# Reading a minibinder interface, mutation by mutation

The target is a DUF1254 domain-containing protein from Pseudomonadota, possibly just one domain of it: MIAPFLQWRYNGRAAGNGWNSPVNNAEWGTDYLNRTGTAKSNMYDNRPEETKYIYTDDDSEGQALDGRNAYAITFAKGETPPVKGFWSLTLYNEEHFFHPNALGRYSLGTKNKTLKYNADGSLTLYAGAKSPGADKESNWLPAPDGHFSLYIRAYWGDEAILNGQWKPPAVARLQ

The starting design is a helical minibinder of 67 residues: SSEFYEHFPEVLNVLQYIARRGPTRSSRRFLRRLRALVAKYDLGTAEGMDDFHEEYMPLYVRYQLEQ

This is the structural model for those sequences.
Amino acid sequence: MIAPFLQWRYNGRAAGNGWNSPVNNAEWGTDYLNRTGTAKSNMYDNRPEETKYIYTDDDSEGQALDGRNAYAITFAKGETPPVKGFWSLTLYNEEHFFHPNALGRYSLGTKNKTLKYNADGSLTLYAGAKSPGADKESNWLPAPDGHFSLYIRAYWGDEAILNGQWKPPAVARLQ
Amino acid sequence: SSEFYEHFPEVLNVLQYIARRGPTRSSRRFLRRLRALVAKYDLGTAEGMDDFHEEYMPLYVRYQLEQ
């Protein structure tokens, strides 16, 4: 049986470097939220073109992401997601739940004031079940010791992310 | 009106999960708290959406740990 997140993401469109954009899947979920009294109709209005969401289950070589490996996600200088607002990289386990961890960290992005940039101005974030070391912990997104997914959200994205000119970075497996 | 799930796909995922398993005490509690968070923030703004997500993440983890 297809996991719920895979059913939602079925037929996603390629967004570059192995990442995908979701296909319209919201109609079913909106109906469910309305039946349960969870949704408010006004929270959908006026903002879809201002927020972008992309995801991947695979590294840059096409292999499934697995937290037993270490990964690096590097944004070149000036190439973090182009937004007027906020961006984040978020990690989900294979059931598409957040991964509980000692840091209580489920995403890294604009709101994380402790991110360290490389000397050349690039930004490297790390994913994996094991710490990449104390000097990289501020940039580490803990993963389960099994399959996981990564999502980039961009709030108030610039035209370049909305029209696909900006490409998300490769997810590089570290040896 | 369908754009909420483009911003919060994990919410769609957990609602589908709950729907398949049927209601339980923990899922009812989670849905009640989720509704309160939806009402708490102005989700028509990027700041409100981000604040919602920050508070949602630990709520979702707590629900997950109860399963």

The site spans helices, strands and loops of the target. Its strands carry F86, Y92, R153 and Y155, while its loops supply the aromatic F97, F98 and Y106 and the charged E49, E50 and K111. The structures and binding effects described here all come from prediction, with none measured in a laboratory.

The starting design cannot be placed on the target with confidence. Each variant is built on the best design so far, called the working design, and compared with it. Mutated positions always belong to the binder.

## D to H at position 50

This mutation, in helix 4, is predicted to be strongly beneficial. The binder now has a defined pose, with H50 lying against the target's F86 and Y155. A flat, largely neutral ring plausibly suits these aromatic neighbours better than a carboxylate, which is costly to bury. The variant becomes the working design.

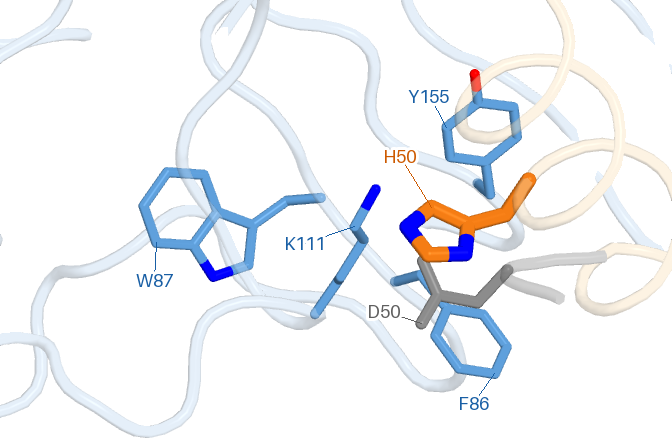
Position 50 changes from D (old side chain, gray) to H (new side chain, orange) beside target residues F86, K111 and Y155 (blue). Here and below, any dashes link polar atoms that lie close in one sampled model; the text goes by what most predictions agree on, which may be fewer bonds.

## E to N at position 6, H to Y at 7, E to Q at 10

The variant scores below the working design and is dropped. Position 6, in helix 1, has little contact either way. Its neighbour H7 touches the target's A26 and W28 and hydrogen-bonds to Y53 and, through backbone, to R153, whereas Y7 only grazes R153. In helix 2, Q10 stays against the target's Y92 but lacks the hydrogen bond E10 makes to it. The pose shifts. Lost polar anchors are a likely cause, though no one mutation can be blamed.

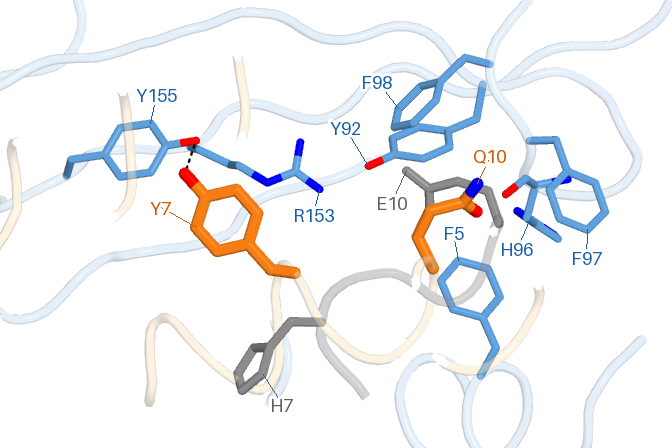
H to Y at 7 and E to Q at 10, with target residues including Y92, F98 and R153.

## M to I at position 57

The prediction for this helix 4 mutation is strongly deleterious. M57 reaches the target's F98, Y106 and S107; isoleucine keeps the aromatic partners but misses S107. The pose moves, and the binder's H7 loses its backbone hydrogen bond to the target's R153. A flexible, unbranched chain probably fits here in a way that a shorter, β-branched one cannot. M57 stays.

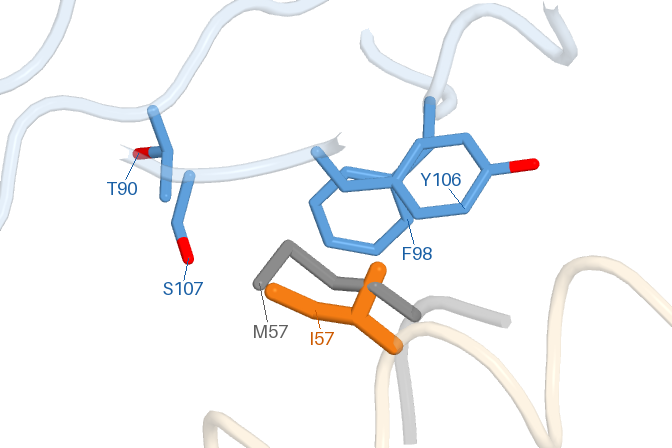
M to I at 57, with the target's T90, F98, Y106 and S107.

## E to R at position 6, H to F at 53, Y to E at 60

Together these mutations score above the working design. R6 meets the target's G29, where E6 only brushed W8. In helix 4, F53 keeps the histidine's contact with the target's R153 and adds F98. E60 lies against the target's F97 and F98 as the tyrosine did, and also hydrogen-bonds to the F98 backbone. Both the added packing and the new bond could help, but their shares cannot be separated. All three mutations are carried forward.

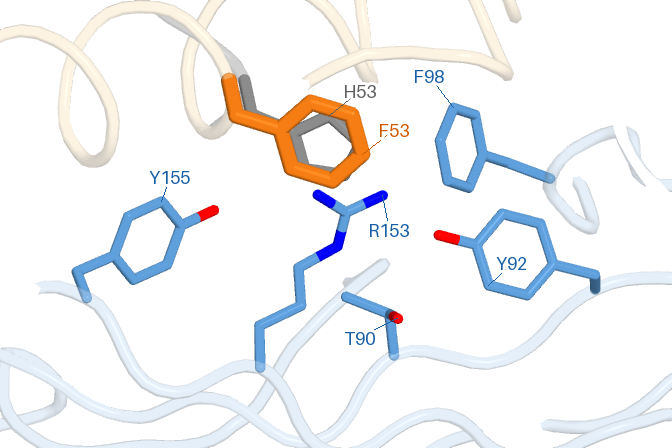
H to F at 53, with target residues including F98, R153 and Y155.

## S to R at position 2, M to L at 49, E to Y at 54

This combination scores far below the working design and is discarded. No reliable pose remains. S2, in helix 1, has no lasting target contact to lose, but in helix 4, M49 rests on the target's Y155 and E54 hydrogen-bonds to its S107. That makes the helix 4 mutations the likelier culprits, although neither is tested alone.

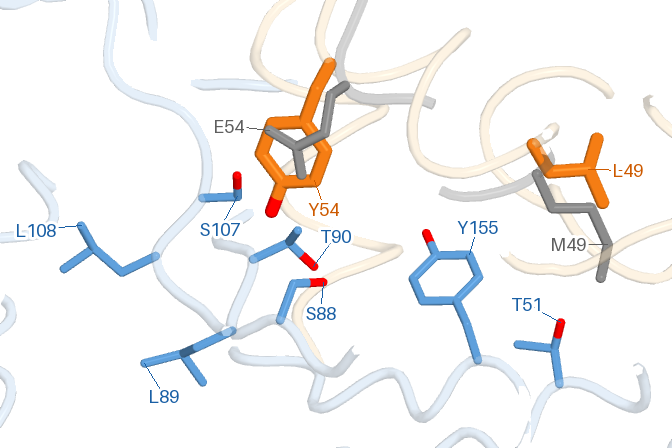
E to Y at 54 and M to L at 49, overlaid on the earlier design's pose, with target residues including S107 and Y155.

## E to L at position 10

Leucine here is predicted to be deleterious. In the working design, E10 hydrogen-bonds to the target's Y92 and forms a salt bridge with R153. L10 packs among the target's F5, Y92 and Y151 but can make neither polar interaction. Even in aromatic surroundings, a well-paired carboxylate seems worth more than extra hydrophobic contact, and E10 is retained.

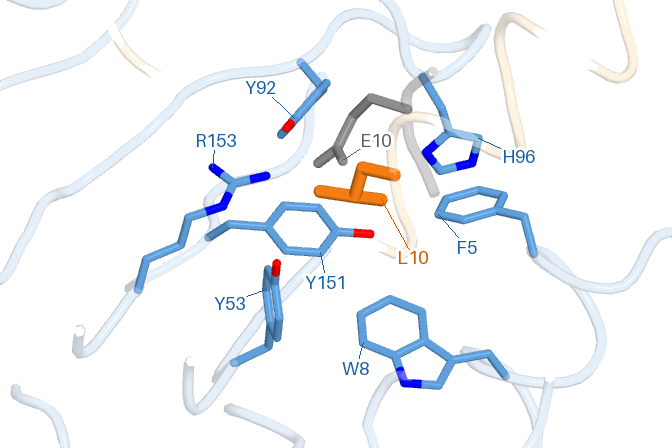
E to L at 10, with target residues including F5, Y92, Y151 and R153.

## P to F at position 58

The mutation is predicted to be beneficial and joins the working design. Both residues contact the target's Y106, but phenylalanine offers a broader face and restores the backbone NH that proline denies helix 4. Either might improve how the helix sits. Elsewhere, the binder's H7 gains contact with the target's E50, and its F8 with R153. Binder A46 gives up the target's Y155 and forms a backbone-to-backbone hydrogen bond with P48.

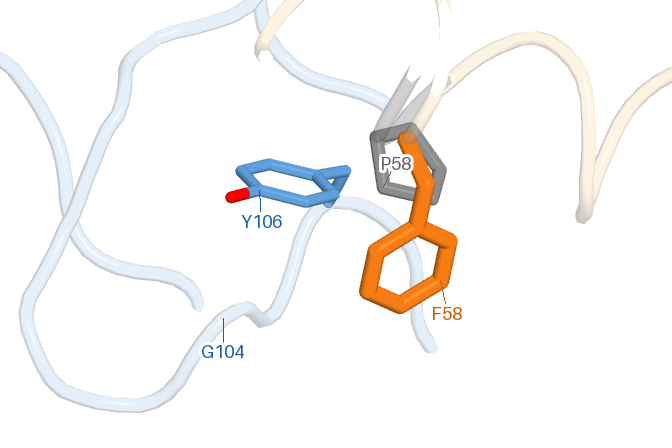
P to F at 58, with the target's G104 and Y106.

## M to W at position 49, F to W at 53, F to P at 58

The variant falls far below the working design in score and is set aside. W49 keeps the target's Y155 but loses E49, W53 keeps R153 but loses F98, and P58 scarcely reaches Y106. The pose shifts, and the backbone bond from binder A46 to target P48 disappears. The tryptophans may be too bulky, but their effect is entangled with the return of the less favorable proline.

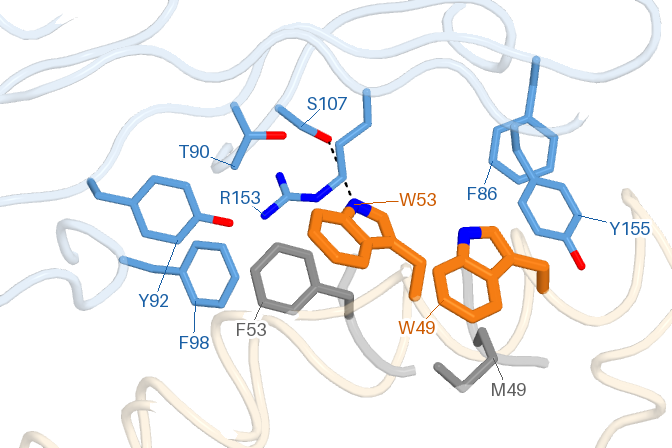
F to W at 53 and M to W at 49, with target residues including F98, R153 and Y155.

## R to L at position 6, Y to D at 17, F to L at 53

These mutations are predicted to be neutral as a set, so the working design stands. L6 still touches the target's W28, shedding both the arginine's salt bridge with E50 and its unfavorable closeness to R47. D17, in helix 2, contacts the target's F97 as Y17 does. L53 holds the target's R153 but not F98, which the binder's E10 now touches. These positions may be tolerant, or gains and losses may cancel.

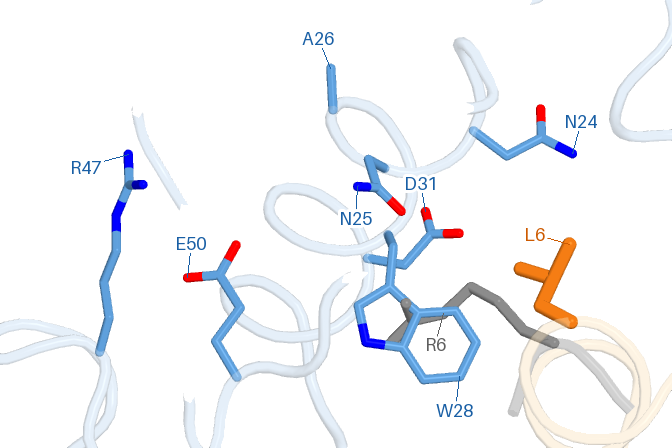
R to L at 6, with target residues including W28, R47 and E50.

## H to Q at position 7, L to K at 43, H to W at 50

A strongly deleterious effect is predicted, and none of the three is kept. Q7 preserves hydrogen bonds to the target's T51 and Y53 but loses the backbone bond to R153 and the contact with E50. Loop position 43 is peripheral before and after. W50 exchanges the target's F86 for S88, and the binder's E54 loses its bond to the target's S107. Replacing either histidine could account for the drop.

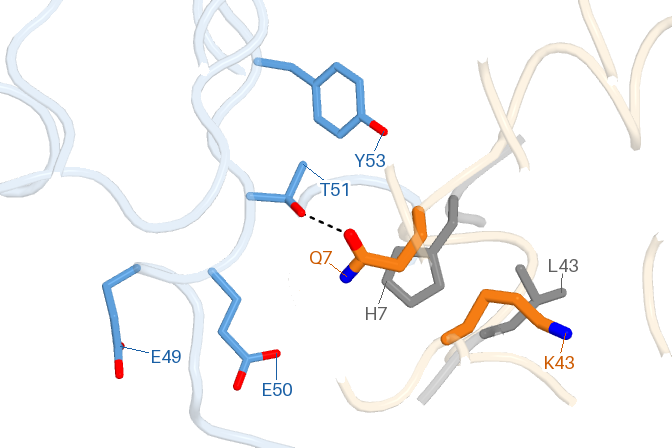
H to Q at 7 and L to K at 43, with the target's E49, E50, T51 and Y53.

## V to I at position 61

Isoleucine scores below valine at this helix 4 position. V61 sits against the target's P100 and Y106, and I61 also reaches F98. Farther away, however, binder H7 loses its bond to the target's T51, and binder A46 its bond to P48. The extra carbon may disturb the seating of the binder, so valine remains.

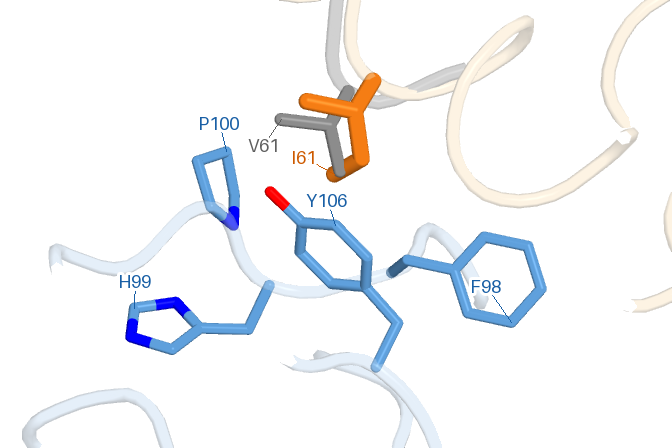
V to I at 61, with the target's F98, H99, P100 and Y106.

## A to E at position 46

This helix 4 mutation is predicted to be deleterious and is not adopted. E46 keeps the alanine's contacts with the target's F86 and W156, and adds G85 and a salt bridge to K111. Yet the backbone bond to the target's P48 is lost, the pose shifts, and the binder's E47 leaves the target's F86. A small side chain probably permits a close approach that the new ion pair cannot replace.

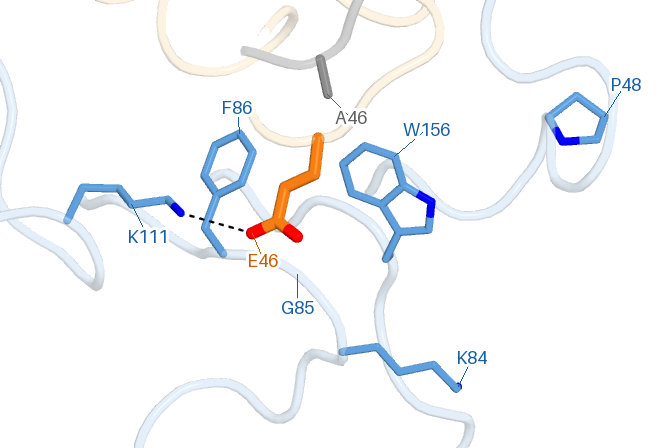
A to E at 46, with target residues including P48, F86, K111 and W156.

## F to R at position 8, V to A at 14, G to D at 44

The working design scores above this variant and is unchanged. Loop residue R8 hydrogen-bonds to the target's T51 and E49 backbone, abandoning the contact F8 makes with R153. Binder H7 meanwhile loses its bonds to the target's T51 and Y53, perhaps through competition. A14, in helix 2, hardly reaches the target's F97, which V14 packs against. Loop position 44 remains marginal. The cost cannot be assigned to one mutation.

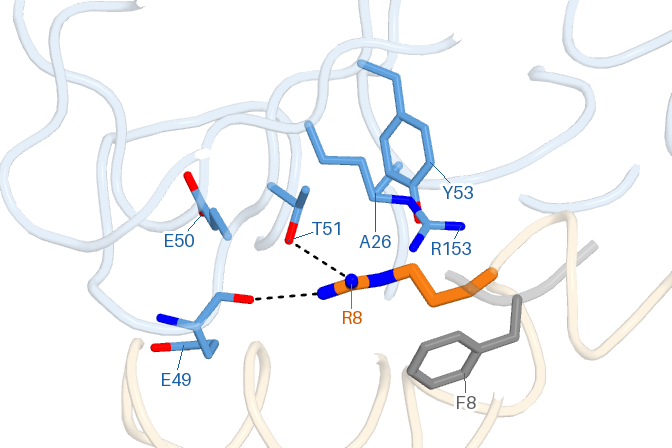
F to R at 8, with target residues including E49, T51 and R153.

## H to L at position 50

Leucine scores far below histidine and is rejected. It touches the same target residues, F86, K111 and Y155, so those contacts alone do not explain the result. The pose shifts, separating binder A46 from target P48 and binder M49 from target E49. Since aspartate also fares poorly, as does the variant containing tryptophan, the site may need histidine's compact, flat, polar ring.

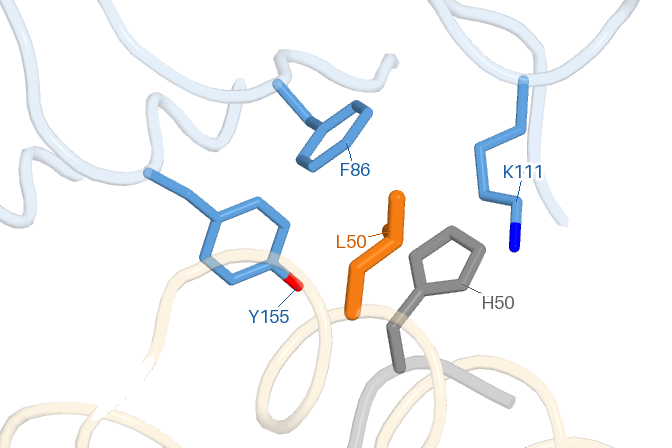
H to L at 50, with the target's F86, K111 and Y155.

## N to I at position 13

The predicted effect in helix 2 is deleterious. N13 hydrogen-bonds to the backbone of the target's E95, whereas I13 packs against its F5 and H96. As at position 10, hydrophobic contact apparently fails to repay a lost polar interaction. N13 is kept.

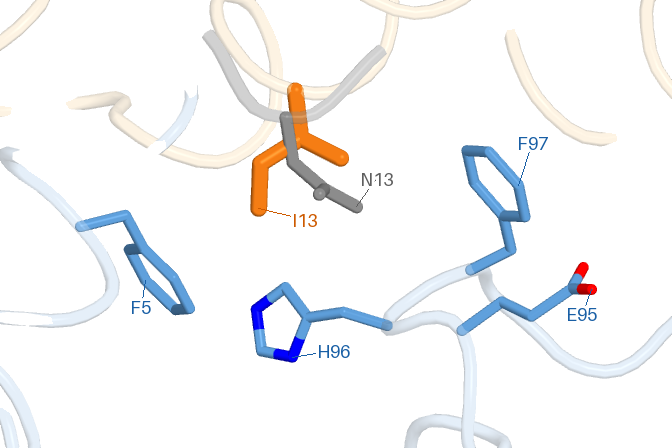
N to I at 13, with the target's F5, E95, H96 and F97.

## Q to N at position 16

Shortening this helix 2 side chain is predicted to be neutral. Q16 only skims the target's P4, and N16 has no persistent partner, consistent with a position at the rim of the interface. The working design keeps Q16.

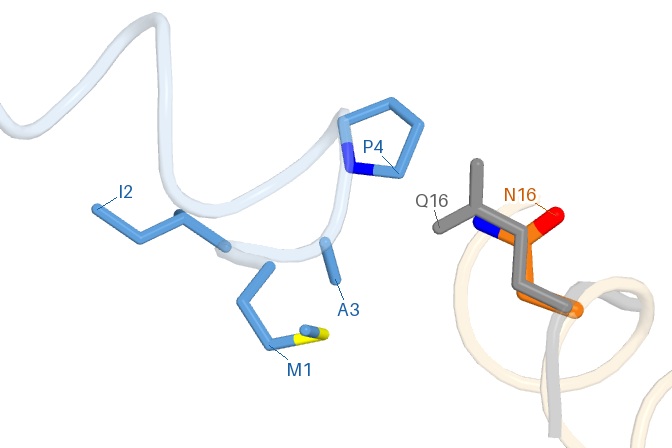
Q to N at 16, with the target's M1, I2, A3 and P4.

## T to R at position 45

With arginine in this loop, the variant scores below the working design and is dropped. T45 lightly touches the target's P48 and E49, while R45 forms a salt bridge with E49. The neighbouring binder A46 switches its backbone bond from the target's P48 to E49, and binder M57 loses the target's T90. The ion pair seems to come at the expense of the existing fit.

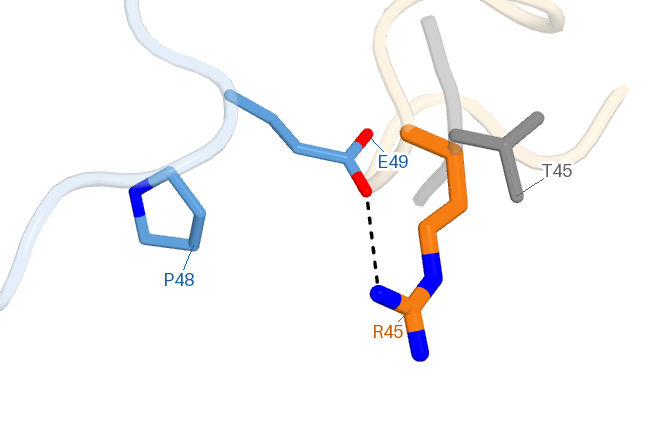
T to R at 45, with the target's P48 and E49.

## V to M at position 61

Methionine is predicted to be strongly deleterious here. It adds the target's F98 and H99 to valine's partners, P100 and Y106. As with isoleucine, binder F8 loses the target's R153 and binder A46 its bond to P48. Both larger residues gain contact locally and lose it at a distance, which suggests a space sized for valine. V61 stays.

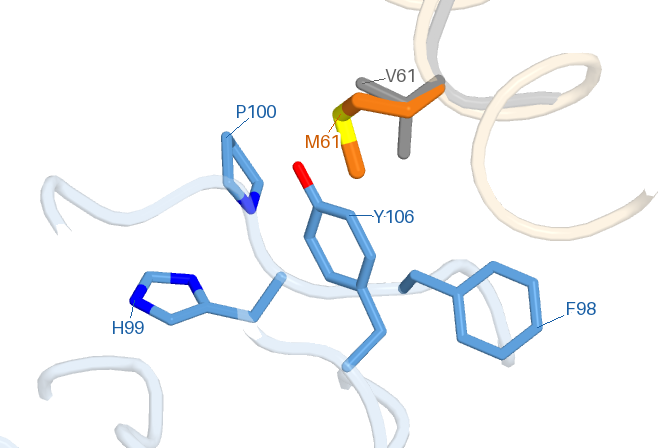
V to M at 61, with the old binder overlaid on the new pose, beside the target's F98, H99, P100 and Y106.

## The final design

The best design overall is the variant made by P to F at position 58: SSEFYRHFPEVLNVLQYIARRGPTRSSRRFLRRLRALVAKYDLGTAEGMHDFFEEYMFLEVRYQLEQ

It also carries D to H at 50, E to R at 6, H to F at 53 and Y to E at 60. It scores far above the start, and its interface is predicted with confidence.

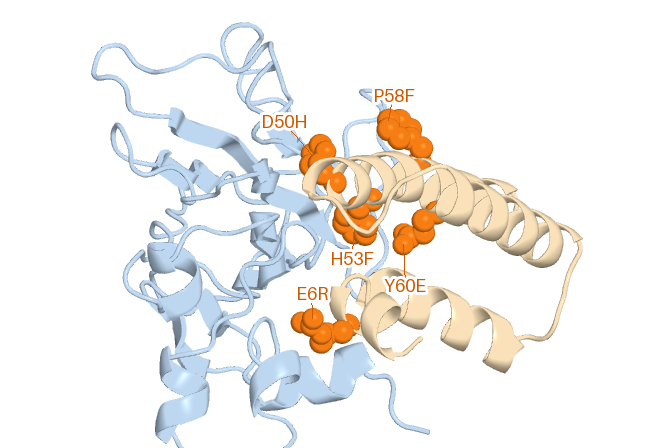
The final complex, with the target pale blue, the binder pale orange and the side chains that differ from the start as orange spheres.

## What this target wants from a binder

The predictions favor a closely fitted helix 4. The clearest preferences are histidine at 50 against the target's F86 and Y155, methionine at 57 against F98, Y106 and S107, and phenylalanine over proline at 58 beside Y106. Small residues suit the flanks, with alanine at 46 and valine at 61. Binder F53 and E60, which both meet the target's F98, are supported only as part of a group.

On helix 2, the predictions favor polar partners: glutamate at 10 for the target's Y92 and R153, and asparagine at 13 for its E95 backbone. Binder H7 and E54 also make hydrogen bonds that look worth preserving, though neither is mutated alone. Position 16 appears tolerant, as 6 and 17 may be.

The changes to avoid, by these predictions, are enlarging 46 or 61, putting branched aliphatic residues at 50 or 57, and trading the polar bonds at 10 and 13 for hydrophobic contact. New salt bridges from 45 or 46 also come with lower scores, probably because they disturb the fit of the rest of the binder.